# Mutating a minibinder against a single-stranded DNA-binding protein

The target was a single-stranded DNA-binding protein from Bacillota.

Target sequence: MNLVAFVGNIVEPPKLRESAMGNKFAVMEINVRRAFPNSEGVYEVDTLAVTLWKGIAQTTSEVAQKGDTVAVKGRIQSHTFEGNDGQQHRSYDIIAEYVSLIQKEGQS

Starting binder sequence: NKIVIIMVSANAHPKALIFVFKMIIEEFRRENEEEEDEEEEKIIRELEKAYREMVEKYKKGDKEEVFRIMNEAIRKIMERYQ

Predicted complex (target, then binder):
């Protein structure tokens, strides 16, 4: 099982882009607020980048607004690239499989 | 053998909780359909019960209870896989 599930708020509307092969994609950043303050009394926010492909990317980019509540179900995968130092570096991508946008209520 | 990462904003809207919890249940169902594990089936049935309770509390406007039920269900899952 490879399952990621996130609920948070959109940082800004994702911008629809195209690869050289014509595939549509977007990167959506999501803020997830922590439940407890740190030692300085600050409620920290984790920012997560979610990769959207094809129809998900197109639909989300058309309707998403800054601060919208978003629920994401997807998977995590790694990718490797060679840095300027000649060494391999590992990064992780969150790939959306389902996205639901829930507009923030005025009083919530 | 499993990768499960759940991160839910502390100020999440109850509708978002219900959606993502349903997606979690569907993923457990998909995996168990292939494996046919009876202990996993028991876990899934408990999650489905929690889902129905979340929907019921949401309809009554009890936003805090929706969050509590989900967190309790998630905690039980994590304890079983330790």
């Amino acid at each position: 099982m490879n399952l990621v599930a996130f609920v948070g708020n959109i940082v800004e509307p994702p911008k629809l882009r195209e690869s050289a092969m014509g595939n549509k994609f977007a990167v959506m950043e999501i803020n997830v607020r922590r439940a407890f303050p740190n030692s300085e009394g600050v409620y920290e926010v984790d920012t997560l980048a979610v990769t959207l492909w094809k129809g998900i990317a197109q639909t989300t980019s058309e309707v998403a607004q800054k601060g919208d509540t978003v629920a994401v179900k997807g998977r995590i995968q790694s990718h490797t690239f060679e840095g300027n130092d000649g060494q391999q570096h590992r990064s992780y991508d969150i790939i959306a499989e389902y996205v639901s946008l829930i507009q923030k209520e005025g009083q919530s | 053998n499993k990768i499960v990462i759940i991160m839910v904003s502390a100020n999440a809207h109850p509708k978002a909780l219900i959606f993502v919890f349903k997606m979690i249940i569907e993923e457990f169902r998909r995996e168990n359909e292939e494996e046919e594990d009876e202990e996993e089936e028991k876990i899934i049935r408990e999650l489905e019960k929690a889902y129905r309770e979340m929907v019921e509390k949401y309809k009554k406007g009890d936003k805090e209870e929706v969050f509590r039920i989900m967190n309790e269900a998630i905690r039980k899952i994590m304890e079983r896989y330790q």

All structures and effects described here were predicted by a structural model and, though plausible, have not been verified by experiment.

1. The first mutant combined A12M, in the loop after the binder's first strand, with F19Q, in its first helix, and was predicted to bind far worse than the starting design. The binder's A12 had rested against target V7, and its F19 against target Y98 and S100. The mutant could not be placed reliably on the target, so its new contacts were unknown. Methionine may have crowded the loop, or polar glutamine may have been a poor substitute for a hydrophobic ring. Neither mutation was kept.

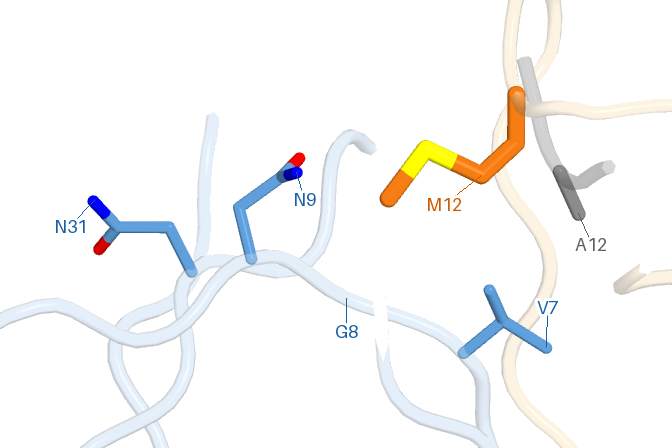
A12M, with the old side chain in gray, the new one in orange, and target residues V7, G8, N9 and N31 in blue. In every panel, a dashed line is a polar contact in that particular model; the text follows the consensus of the predictions, so the two can differ.

2. K2N, in the first strand, and F19L, in the first helix, were together predicted to improve binding over the starting design. Where the lysine had simply leaned on target M1, the asparagine formed a hydrogen bond to its backbone. Leucine gave up the phenylalanine's contacts with target Y98 and S100 and met target I102, a natural partner for an aliphatic side chain. Binder I3 also gained contact with target I76, while binder E27 lost touch with target M1. Either mutation could have supplied the gain, and both were carried forward.

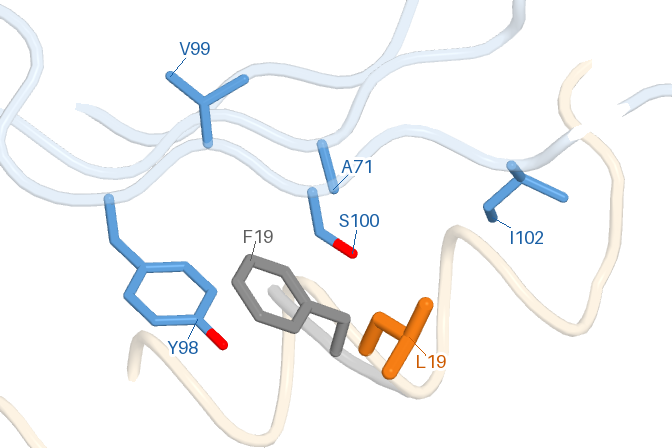
F19L, shown with target residues A71, Y98, S100 and I102.

3. With A10K in the loop, the binder was predicted to bind better than the best design so far. The backbone hydrogen bond to target R33 remained, but the side chain exchanged alanine's contact with target A35 for packing against target R33 and Y43. Since lysine and arginine are both positive, the benefit probably came from lysine's long hydrocarbon stem, which can lie along an arginine side chain or an aromatic ring. K10 was retained.

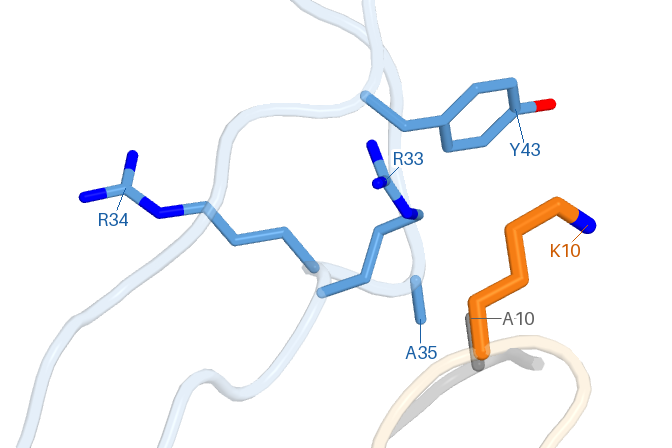
A10K beside target residues R33, R34, A35 and Y43.

4. I6L in the first strand and S9Q in the loop were predicted to impair binding severely. Binder I6 had only grazed target A5. Binder S9 had been much more involved, pairing its backbone with target V7, touching target V32 and hydrogen bonding to the backbone of target R33. No dependable bound structure emerged for the mutant. Glutamine may have been too long for the space that serine occupied, although a contribution from I6L could not be excluded. Both were discarded.

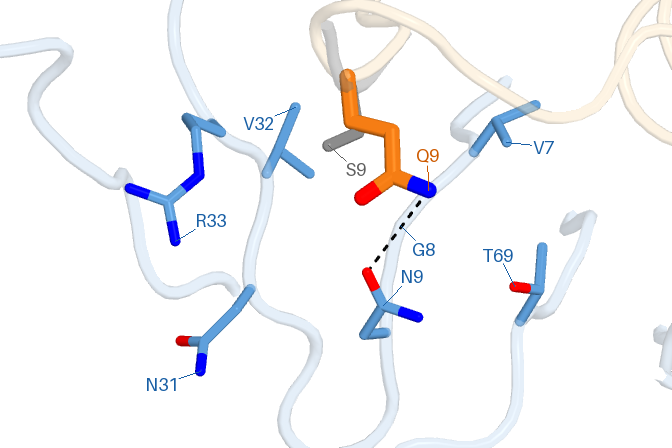
S9Q among target residues V7, N9, V32 and R33.

5. A mutant carrying M7Q in the first strand and V20A in the first helix was predicted to bind much worse than the best design so far. Binder M7 had made backbone hydrogen bonds with target A5 and V7 while its side chain lay against target F6, V32, D46 and L48. Binder V20 had covered a hydrophobic patch formed by target A5, V7 and A71. The mutant's position on the target was uncertain, but making one side chain polar and shortening the other plausibly weakened the packing at both sites. The pair was dropped.

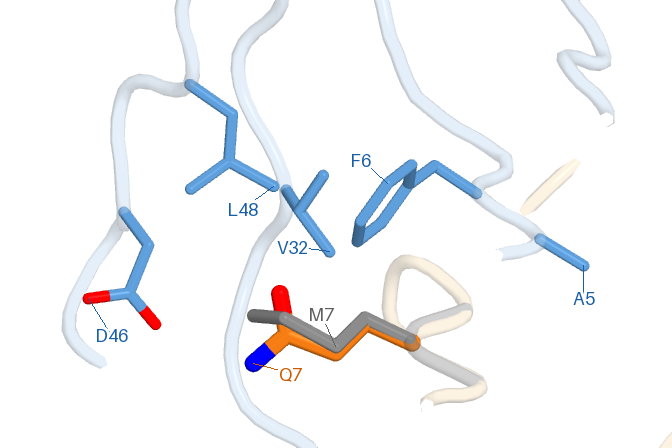
M7Q with target residues F6, V32, D46 and L48.

6. I3K and M7G, both in the first strand, were predicted to impair binding greatly. This strand had paired with the target's own first strand, binder I3 bonding to the backbone of target M1 and L3, and binder M7 to that of A5 and V7. The I3 side chain had also touched target N2 and I76. No convincing complex was obtained. Lysine brought a charge to a packing position, and glycine both removed a side chain and made the backbone more flexible, so either might have undermined the pairing. I3 and M7 stayed.

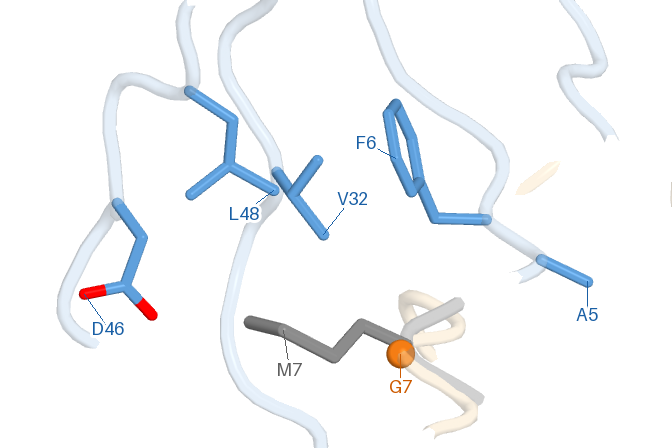
M7G with target residues A5, F6, D46 and L48.

7. Introducing A16I and E31F into the first helix gave a mutant predicted to bind far worse. Binder A16 had only brushed target V7, T69, A71 and I102, whereas isoleucine pressed against T69, V70, A71 and I102. Phenylalanine touched target M1, as the glutamate had. Elsewhere, binder V20 lost contact with target A5, and binder M23 with target A71. One reading was that the bulkier residue at position 16 propped the helix away from the target, gaining local contacts at its neighbours' expense, though E31F might have shared the blame. Neither was adopted.

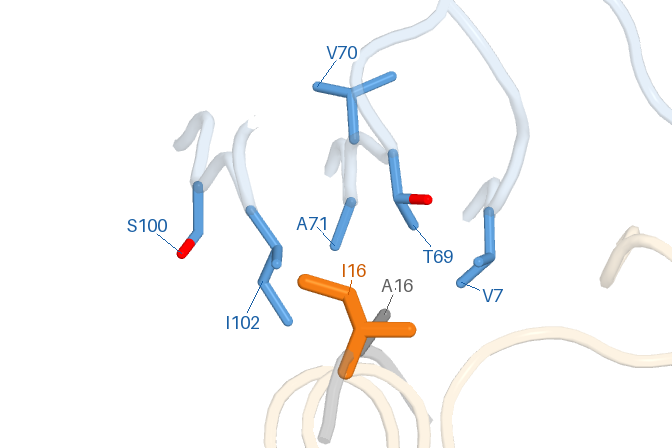
A16I facing target residues T69, V70, A71 and I102.

8. On its own, A16M was predicted to impair binding severely. Alanine's light contacts with target V7, T69, A71 and I102 gave way to a mutant with no well-defined binding position. Here the damage could be assigned to position 16 alone. Even flexible methionine apparently did not fit, suggesting that the small gap around the alanine was too narrow to be usefully filled. A16 remained.

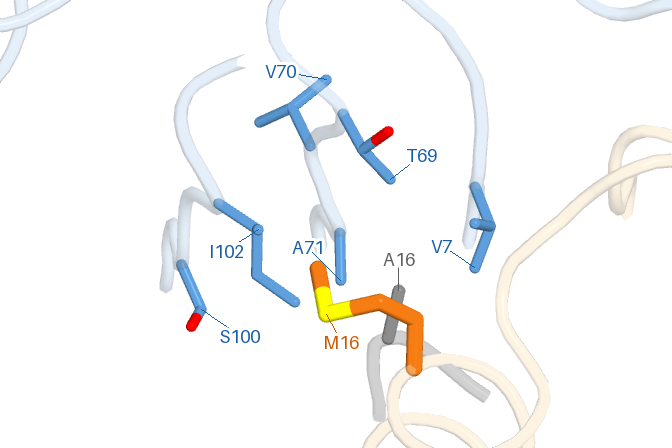
A16M facing target residues V7, T69, A71 and I102.

9. The combination of K10A in the loop and V20A in the first helix was predicted to bind much worse than the best design so far. The restored alanine at position 10 kept its backbone bond to target R33 but traded packing against target R33 and Y43 for contact with A35. Alanine at position 20 no longer reached target A5 and scarcely met V7 and A71. Reversing the gain of mutant 3 presumably explained part of the loss, and its large size suggested that underfilling the hydrophobic patch added to it. Both mutations were rejected.

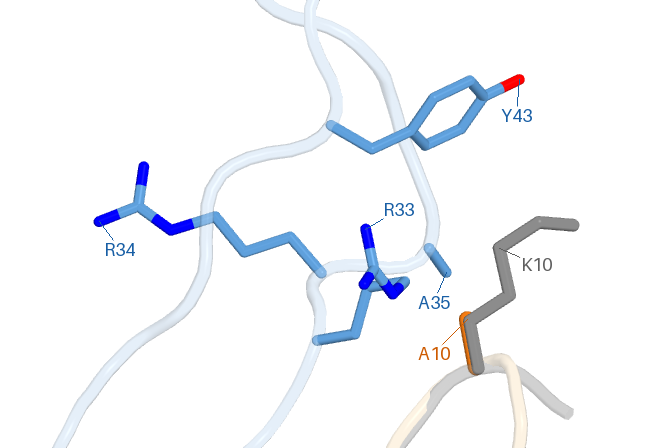
K10A beside target residues R33, A35 and Y43.

10. V8L in the first strand, together with A16L in the first helix, was predicted to impair binding sharply. Binder V8 had sat against target V7, a residue that binder A16 also approached. The mutant complex was too uncertain to interpret. V8L was not tested alone, but designs with isoleucine, methionine and leucine at position 16 had now all fared badly, which made crowding there the simplest explanation. The best design so far was unchanged.

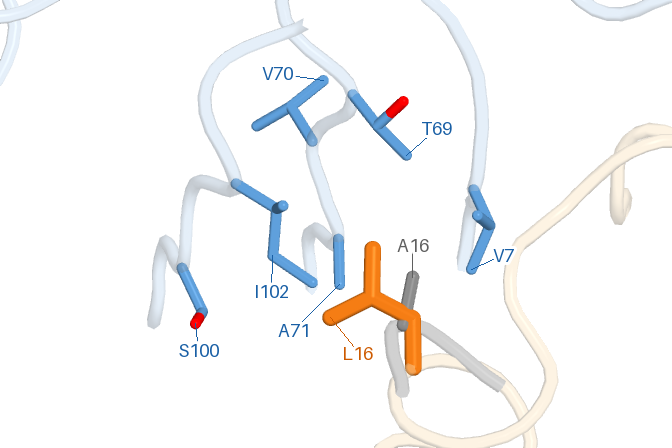
A16L with target residues V7, T69, A71 and I102.

11. The mutant with V20I and E31Y, both in the first helix, was predicted to bind better. Isoleucine preserved valine's contacts with target A5, V7 and A71 and extended to V72. Tyrosine lay against target M1, as glutamate had, and binder M23 lost its contact with target A71. The extra carbon at position 20 may have filled the hydrophobic patch more completely, consistent with the poor showing of both mutants containing V20A. An aromatic ring may also have suited the target's methionine better than a carboxylate did. The two effects could not be separated, and both mutations entered the best design so far.

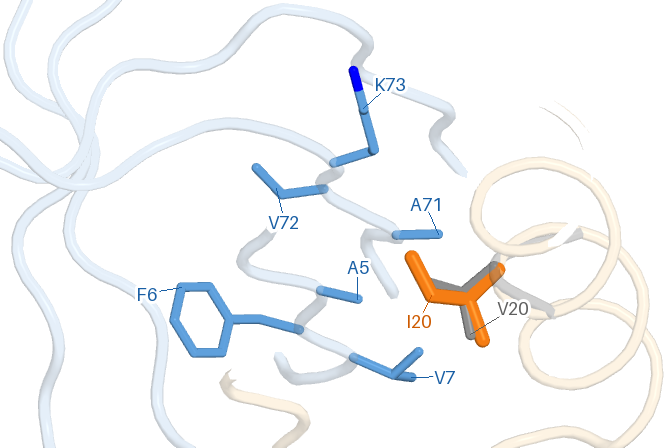
V20I over target residues A5, V7, A71 and V72.

12. M7Q in the first strand, paired with K57A in the second helix, was predicted to impair binding. Glutamine maintained the backbone bonds to target A5 and V7 and the contact with F6, but lost methionine's packing against D46 and L48. Binder I5 gained contact with target I76, and binder K15 parted from target I102. Position 57 had no lasting contact with the target as either residue, so poorer packing at position 7 was the likelier cause. Intact strand pairing apparently could not make up for a less suitable side chain. Neither mutation was retained.

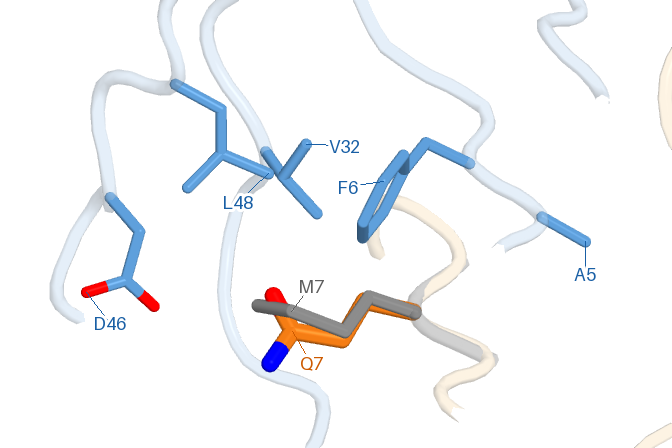
M7Q near target residues A5, F6, D46 and L48.

13. The loop mutant K10G was predicted to bind worse than the best design so far. Glycine still made the backbone hydrogen bond to target R33 but had no side chain to lay against target R33 and Y43. New contacts of binder N11 with target R33 and binder I5 with target I76 evidently did not compensate. Glycine may have loosened the loop too, but since alanine had also been inferior to lysine, the missing side-chain packing was a reasonable common explanation. K10 was kept.

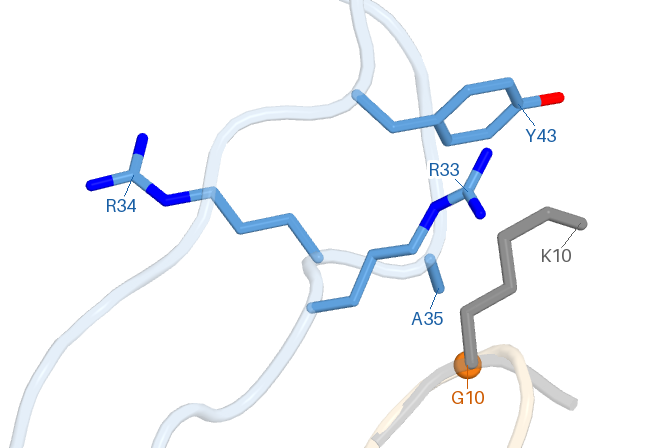
K10G beside target residues R33, R34, A35 and Y43.

14. K15L, in the first helix, was predicted to leave binding about the same. Both lysine and leucine rested against target I102. The hydrocarbon portion of lysine probably already provided what this contact required, leaving little for a fully hydrophobic residue to add. The mutation was not carried forward.

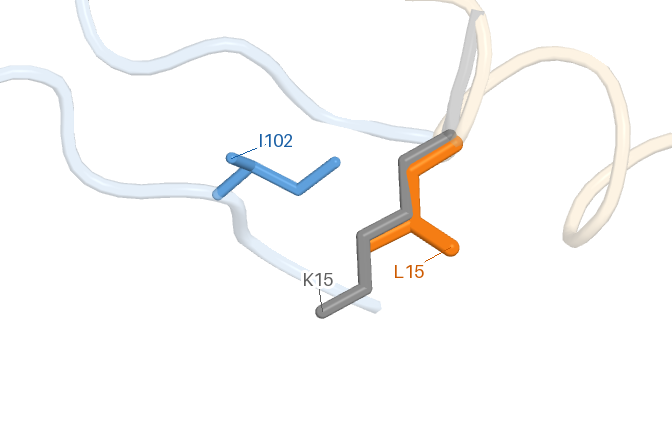
K15L next to target residue I102.

15. With M23E in the first helix, the binder was predicted to bind about as well as the best design so far. Glutamate lay against target K73 and Y98, just as methionine had. Binder I20 gained contact with target K73, while binder L19 lost contact with target I102. Although the mutation placed a negative charge near a target lysine, no new salt bridge appeared, and the small shifts in packing may have cancelled out. M23 stayed in place.

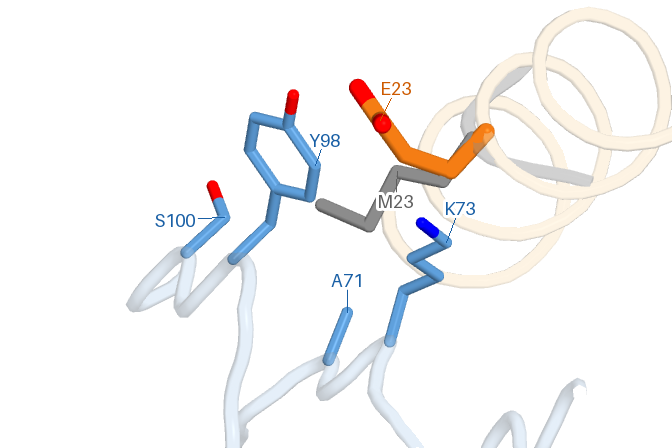
M23E with target residues A71, K73, Y98 and S100.

16. V55I, in the second helix, made no appreciable difference to predicted binding. Neither valine nor isoleucine touched the target consistently, and the only change at the interface was added packing of binder N2 against target M1. A neutral result was unsurprising for a conservative substitution outside the interface, and the mutation was left out.

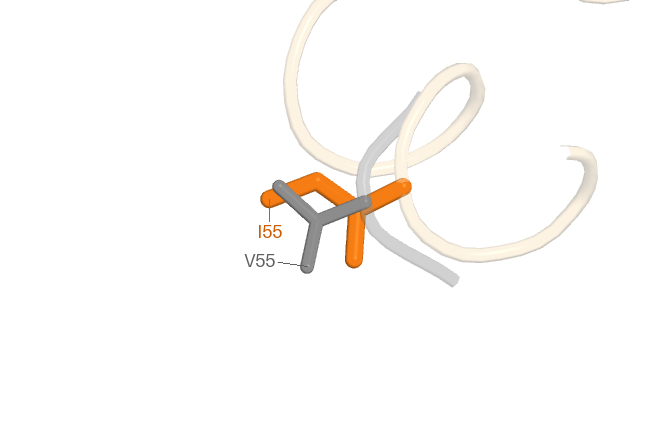
V55I, with no target residue near enough to be drawn.

The best design overall was mutant 11, which carried K2N, A10K, F19L, V20I and E31Y. It was predicted to bind far better than the starting design, and its interface was modelled with confidence.

Final binder sequence: NNIVIIMVSKNAHPKALILIFKMIIEEFRRYNEEEEDEEEEKIIRELEKAYREMVEKYKKGDKEEVFRIMNEAIRKIMERYQ

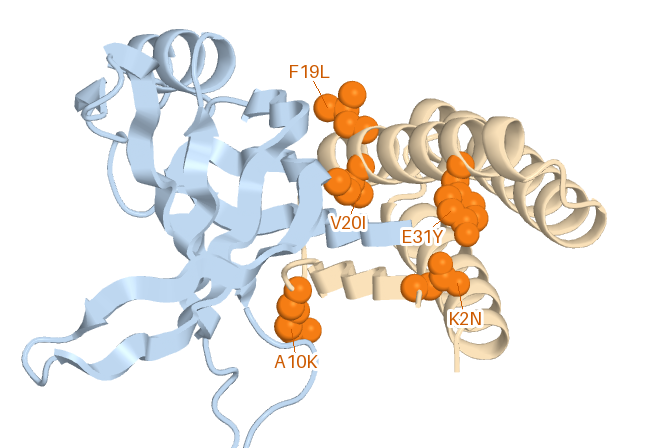
The final complex, with the target in pale blue, the binder in pale orange and the side chains that differ from the start as orange spheres.

For this target, the predictions favored a binder strand whose positions 3, 5 and 7 paired with the backbone of target M1, L3, A5 and V7. Hydrophobic side chains accompanied that pairing: binder I3 against target I76, I5 against target V4 and F6, and M7 against target F6, D46 and L48. In the adjoining loop, the favored design kept a small serine at position 9, bonded to the target backbone, and a long lysine at position 10, reaching target R33 and Y43.

Along the binder's first helix, the predictions favored alanine at position 16 and a larger aliphatic residue at position 20, over target A5, V7 and A71. The best design also set L19 against target I102, F28 and Y31 against target M1, and E27 in a salt bridge with target K73, although their individual contributions were not isolated. Positions 15 and 23 each tolerated a change in charge. The changes to avoid were bulk at position 16 and a very short side chain at position 10. On the less direct evidence of paired mutations, the predictions also disfavored shrinking position 20, enlarging position 9, and replacing the hydrophobic residues at positions 3, 7 and 19 with polar ones or, at position 7, with glycine.